Recognition of a shikimate kinase by a nanobody

The starting design was a 117-residue nanobody that lay against a largely helical face of shikimate kinase from an unclassified Acidobacteriota bacterium. All structures and binding effects described here were computed, not measured.

Target: MEQSRIYLIGFMGAGKTTVGRRLAKKLGWKFIDLDREIERREGRRIAKIFRDEGEPYFRSLEQRCLRDIASSPRSVIALGGGTFIDPTNREVAEKSGLTVWLKVSFRTVADRVKIDGTRPKFGNEDQAEHLYQSREPYYALARLHVSTDTNSPESVANEIIGVIRKS

Starting nanobody: EVQLVESGGGLVQPGGSLRLSCAASGGTSSIGIMGWFRQAPGKEREFVAAIDLSTGATAYADSVKGRFTISADNSKNTAYLQMNSLKPEDTAVYYCAKTYNPYSTDWGQGTLVTVSS

In silico complex, binder last:
Amino acid sequence: MEQSRIYLIGFMGAGKTTVGRRLAKKLGWKFIDLDREIERREGRRIAKIFRDEGEPYFRSLEQRCLRDIASSPRSVIALGGGTFIDPTNREVAEKSGLTVWLKVSFRTVADRVKIDGTRPKFGNEDQAEHLYQSREPYYALARLHVSTDTNSPESVANEIIGVIRKS
Amino acid sequence: EVQLVESGGGLVQPGGSLRLSCAASGGTSSIGIMGWFRQAPGKEREFVAAIDLSTGATAYADSVKGRFTISADNSKNTAYLQMNSLKPEDTAVYYCAKTYNPYSTDWGQGTLVTVSS
């Protein structure tokens, strides 16, 4: 098997963590959430990093952390929603593993946020939709595209495994 | 302020070809992604093709691979979508998109492509 790392890419609410855990379990691989790994290394929540140091500092941590974990064998890695936007991060991911865009419609994201019970204000829905639209072209650069709109996390994980095992 | 103007749409027979152009005005950056999305009546907008302006890397939806080719001319701030072997299911309004930084994307007004016998 040539692939020893799988990067899950997509907008918030695409199911990266849920699908990632299921996929890692099925493969017997470890699951890494990049944002959680950054927090572990910094000893701070990402929100506090942003407040204390700003976004450019966070992005530098993200880039370094991604570079380090790109050598971790047999890993499913969930990237943050902004990680794949940076061309340096994209290159690292593409050279070290299979990049998978978990596609989700904005409608589905909005519905999941409402059901979650933790809701952004609807005045922020326009901002969220704008961010969604601005990021979609970057995510589309991933090698594999898998829809999560109507599929269970289990079904999505099985689809990804099917693609990997056929190559 | 950046404006995107699509052109090249029209009516074509199945098996035919069209070349779409997307000209960006008001910006000079060669950084980011230019891409094409399409929306058929009653369907959600779907990804078609994208090109990373700085590296030249391209991506295509499975439904168009081998038939469509995206390219860019940074000196003209223009992206092109060559569409060959067109099928009736390619009928849609085609929208150009261009990013200028990780958080900002502009969209064109769309150009209609109709593939009909």

Numbering is sequential along each chain, not by an antibody scheme. Binder Ile33, Phe37, Phe47, Ala59 and Thr99 covered the target stretch from Glu136 to Leu141. In CDR2, Asp52 formed a salt bridge with target Arg90, while CDR3 reached target Glu55, Leu131 and Ser134. Below, mutated residues belong to the binder and their contact partners to the target.

1. The mutant p.Tyr103Trp/p.Ser104Asp altered CDR3, where Tyr103 hydrogen-bonded to Glu55 and rested on Leu131, and Ser104 grazed Ser134. The pair was a predicted loss for binding. No reliable placement emerged, so neither mutation could be singled out.

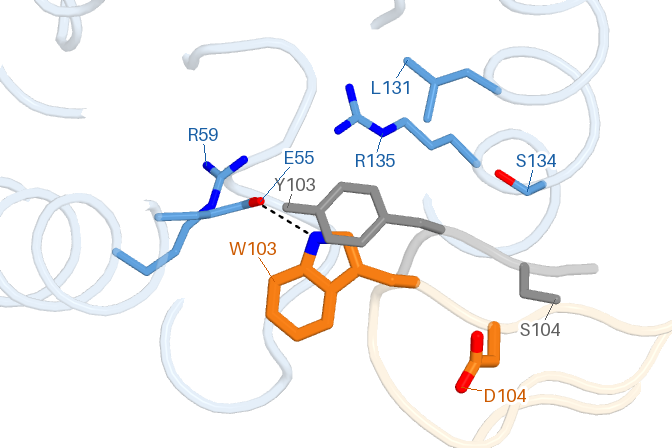
p.Tyr103Trp/p.Ser104Asp near target Glu55, Leu131 and Ser134, with old side chains gray, new ones orange and target residues blue. Here and below, any dashes link polar atoms that lie close in one sampled model; a bond that most other predictions lack is treated as absent in the text.

2. The mutation p.Ala57Arg lengthened a CDR2 residue that only brushed Leu141. It was predicted to be an improvement and was carried forward. Arginine formed a salt bridge with Glu94, lay along Leu141 and hydrogen-bonded to its backbone. These gains apparently outweighed the like charge of nearby target Arg143.

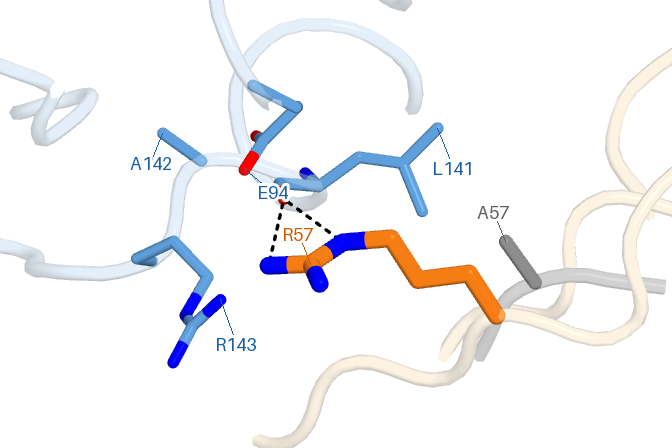
p.Ala57Arg near target Glu94, Leu141 and Arg143.

3. The mutant p.Arg57Lys/p.Ser104Gly exchanged the partner of Glu94 and Leu141 and removed a side chain that skimmed Ser134. Its predicted association was disfavored relative to the best design so far. Lysine kept the salt bridge but lost both hydrogen bond and packing at Leu141, and binder Tyr103 released Glu55. Charge alone may not replace arginine, although glycine could also have loosened CDR3.

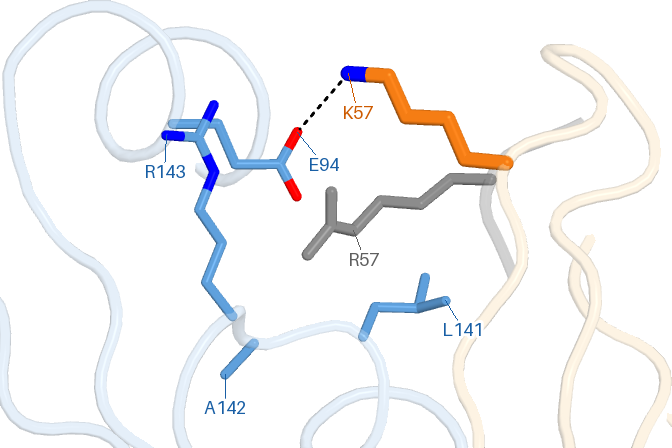
p.Arg57Lys near target Glu94 and Leu141.

4. The p.Tyr103Asp variant replaced the aromatic residue that touched Glu55 and Leu131. It was modelled as the weaker binder. Aspartate retained Leu131 and gained a salt bridge with Arg135, but this evidently did not repay the lost hydrogen bond to Glu55.

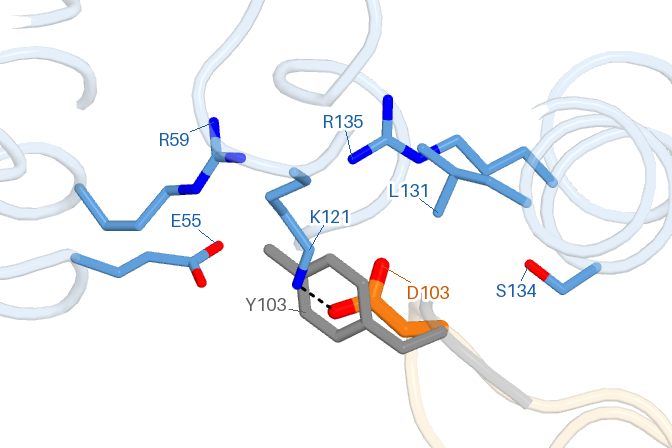
p.Tyr103Asp near target Glu55, Leu131 and Arg135.

5. The mutation p.Arg57Pro put a small ring in place of the side chain spanning Glu94 and Leu141. Binding was predicted to suffer. Proline made only glancing contact with Leu141, probably because it lacked arginine's reach, and it offered neither a charge nor a hydrogen-bond donor.

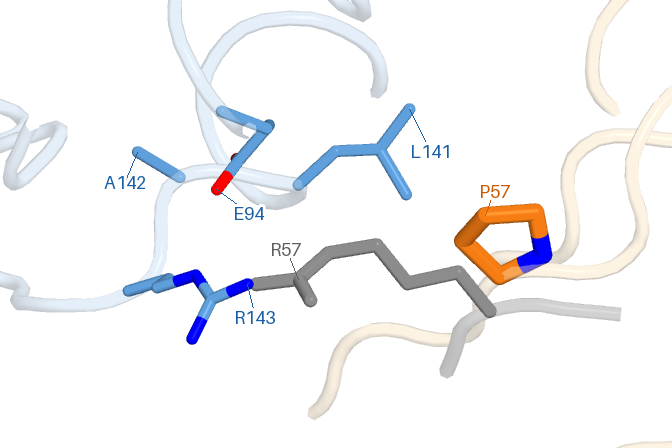
p.Arg57Pro near target Glu94 and Leu141.

6. The mutant p.Asp52Glu/p.Thr105Ile changed Asp52, which then met Arg90 and Leu141, and Thr105, which by then lay only loosely against Gln133 and Ser134. It was a predicted improvement, and both mutations were kept. Glutamate preserved the aspartate's contacts, isoleucine settled against Gln133 and Ser134, and the backbone of binder Pro102 gained a hydrogen bond to Arg135. Closer nonpolar packing was a plausible cause, but neither mutation was tested alone.

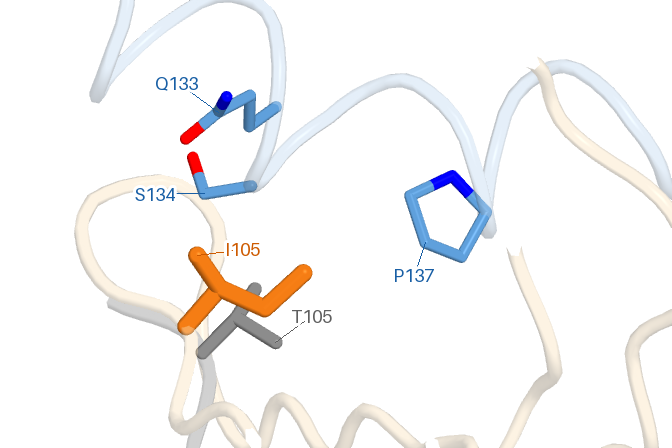
p.Thr105Ile near target Gln133 and Ser134.

7. The mutant p.Glu52Arg/p.Ile105Arg replaced both the partner of Arg90 and the side chain covering Gln133 and Ser134. Its computed association was strongly disfavored, and no dependable binding mode was found. Arg52 would have faced a like charge, and Arg105 would have put charge on a packing surface; either could have been responsible.

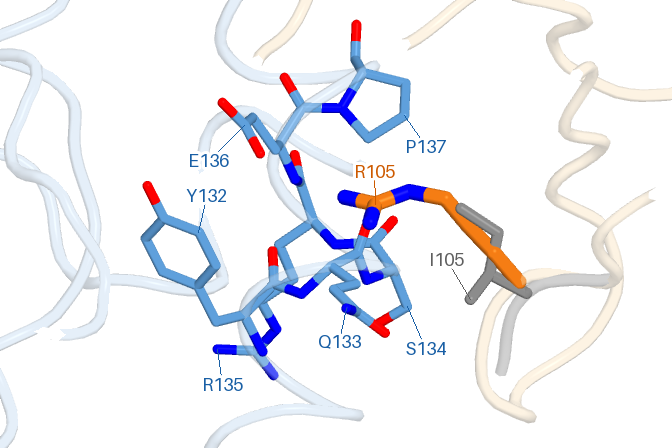
p.Ile105Arg laid onto the earlier design's pose, near target Gln133 and Ser134.

8. The p.Thr99Ser variant lost a methyl group from a CDR3 residue lying against Pro137 and Tyr138. It was predicted to bind about as well as the best design so far, and threonine was retained. Serine gave up the packing but hydrogen-bonded through its backbone to Tyr138, perhaps an even trade.

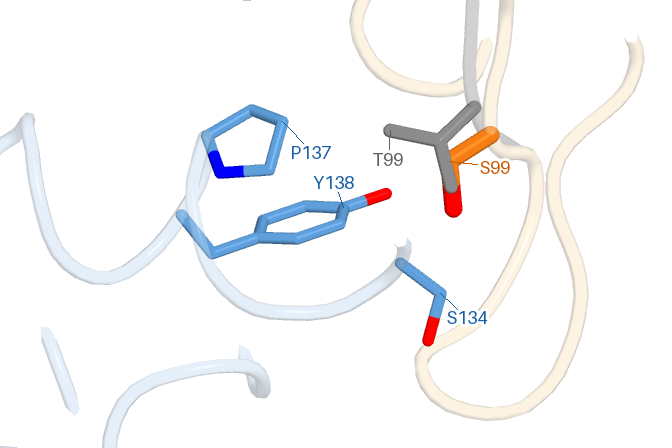
p.Thr99Ser near target Pro137 and Tyr138.

9. The mutation p.Ala59Tyr enlarged a CDR2 residue seated on Ala140 and Leu141. The predicted result was a large loss for binding. Tyrosine hydrogen-bonded to Glu94 and still touched Leu141, but binder Arg57 lost its hold on Leu141 and binder Ile33 left Pro137. The ring probably crowded out useful neighbors.

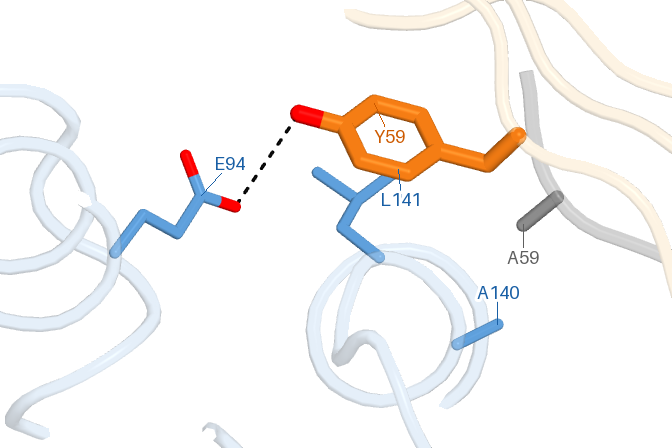
p.Ala59Tyr near target Glu94, Ala140 and Leu141.

10. The mutation p.Ile33Trp enlarged the CDR1 residue resting on Pro137 and Tyr138. It was predicted to be a large improvement and was carried forward. Tryptophan kept those partners, extended over Ser134 and hydrogen-bonded to its backbone, while binder Phe47 gained contact with Glu136 and Pro137. The indole seemed to suit this site by combining a broad face with a donor, despite the loss of binder Arg57's hydrogen bond to Leu141.

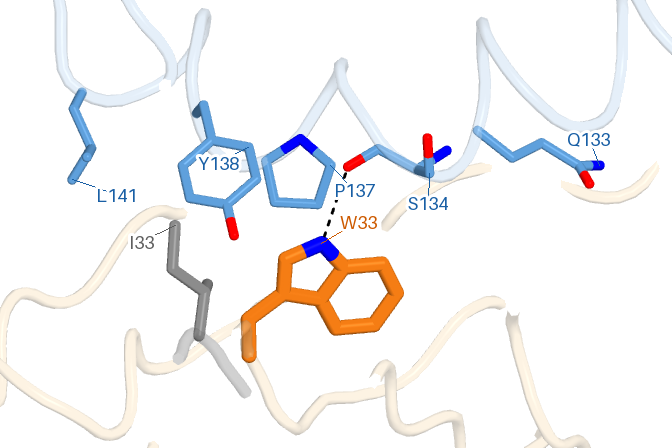
p.Ile33Trp near target Ser134, Pro137 and Tyr138.

11. The mutant p.Thr58Val/p.Ala59Thr altered Thr58, at the fringe of Leu141, and Ala59, against Ala140 and Leu141. Its predicted association was less favorable than that of the best design so far. Both positions kept their contacts, so these did not explain the result. Farther away, binder Asp62 lost a salt bridge with Lys103, possibly through a small shift in seating.

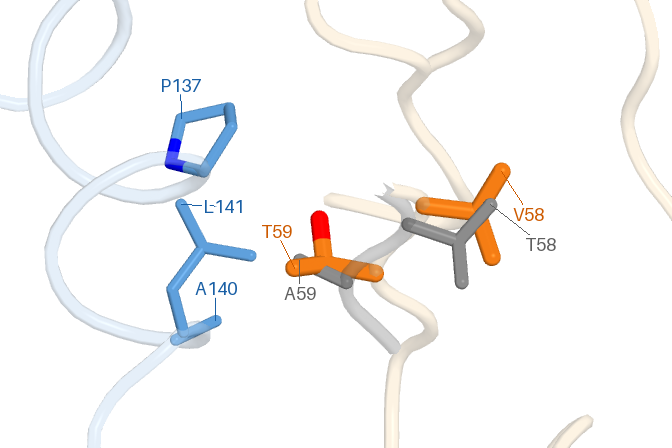
p.Thr58Val/p.Ala59Thr near target Ala140 and Leu141.

12. The p.Ala50Val/p.Tyr103Asn variant changed Ala50, which touched Pro137, and Tyr103, which engaged Glu55 and Leu131. It was computed to be the weaker binder. Valine still met Pro137, whereas asparagine lost Glu55 and merely skirted Leu131, Ser134 and Arg135. The shorter reach at position 103 was a likely cause, though valine could have contributed.

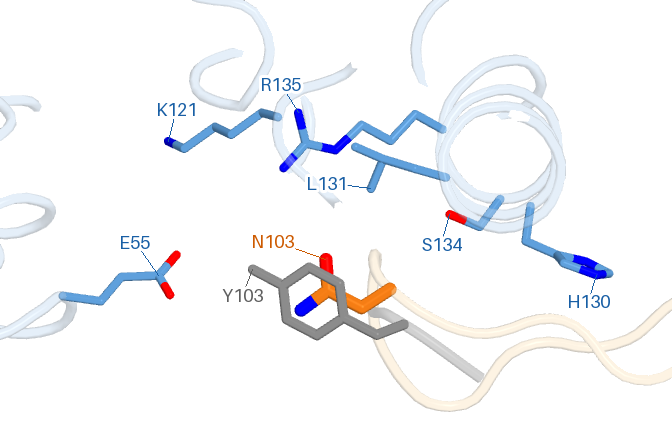
p.Tyr103Asn near target Glu55, Leu131, Ser134 and Arg135.

13. The mutation p.Ile105Glu introduced an acid where isoleucine covered Gln133 and Ser134. Predicted binding fell sharply, and the nanobody could not be placed with confidence. With no new contacts to inspect, one could only infer that this patch accommodated a charged side chain poorly.

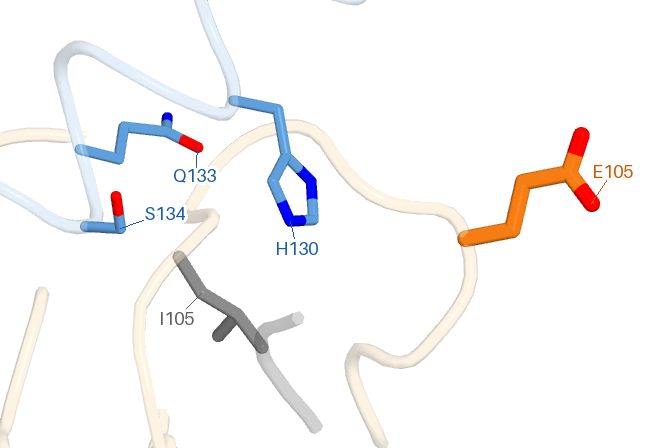
p.Ile105Glu laid onto the earlier design's pose, near target Gln133 and Ser134.

14. The mutant p.Trp33Ile/p.Thr55Ser removed the indole spanning Ser134, Pro137 and Tyr138, and trimmed a CDR2 residue touching Pro87. It was a predicted setback. Isoleucine contacted Pro137, Tyr138 and Leu141 but lost Ser134, and serine found no lasting partner. This agreed with the earlier gain from tryptophan, although serine's share was unknown.

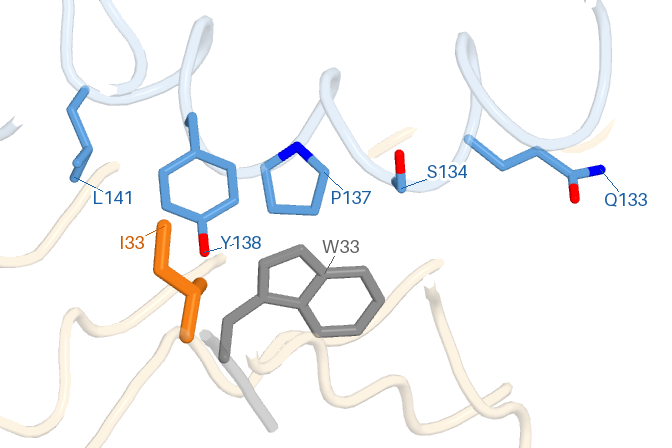
p.Trp33Ile near target Ser134, Pro137, Tyr138 and Leu141.

15. The mutation p.Tyr103Trp, now made alone, replaced the phenol that engaged Glu55 and Leu131. Its modelled association was disfavored relative to the best design so far. Tryptophan stayed against Leu131 but made no hydrogen bond to Glu55, suggesting that aromatic bulk could not substitute for a well-placed hydroxyl.

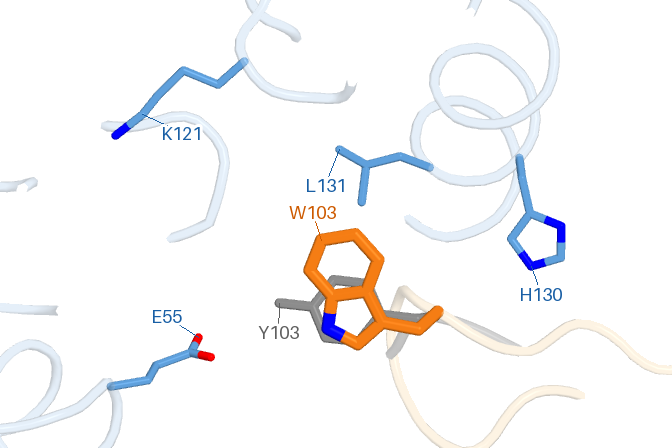
p.Tyr103Trp near target Glu55 and Leu131.

The best design overall was mutant 10, carrying p.Ile33Trp/p.Asp52Glu/p.Ala57Arg/p.Thr105Ile. It was predicted to bind far better than the starting design, with a confidently modelled interface.

Final nanobody: EVQLVESGGGLVQPGGSLRLSCAASGGTSSIGWMGWFRQAPGKEREFVAAIELSTGRTAYADSVKGRFTISADNSKNTAYLQMNSLKPEDTAVYYCAKTYNPYSIDWGQGTLVTVSS

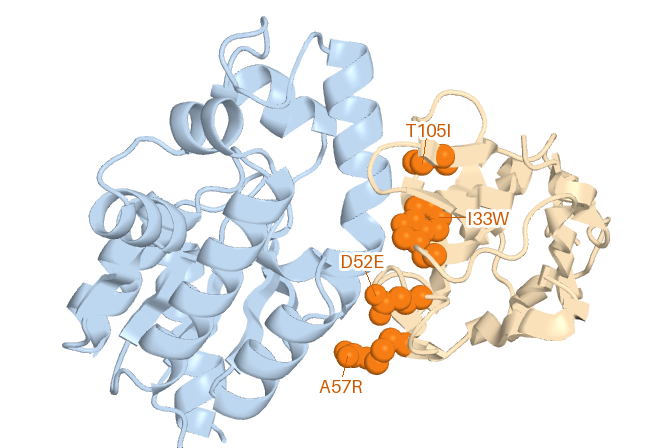
The whole final complex, with the target pale blue, the binder pale orange and side chains that differ from the start as orange spheres.

The predictions favored a binder that covered the target surface from Gln133 to Leu141 and made specific polar contacts around it. At the center, they favored tryptophan at binder position 33, lying over Pro137 and Tyr138 and bonding to the Ser134 backbone. At the edges, they favored an acid at 52 for target Arg90, arginine at 57 for target Glu94 and Leu141, and tyrosine at 103 for target Glu55 and Leu131. Isoleucine suited position 105 and alanine suited 59, while 99 tolerated threonine or serine. The framework added aromatic packing through Phe37, Phe47 and Trp107, and salt bridges from Glu44 and Asp62 to target Arg107 and Lys103.

The predictions argued against bulk at binder position 59, charge at 105, and replacements for Arg57 or Tyr103 that gave up their contacts. Charge reversal at 52 was also suspect, though never tested alone. A new salt bridge or hydrogen bond was not enough when it came at the cost of established contacts.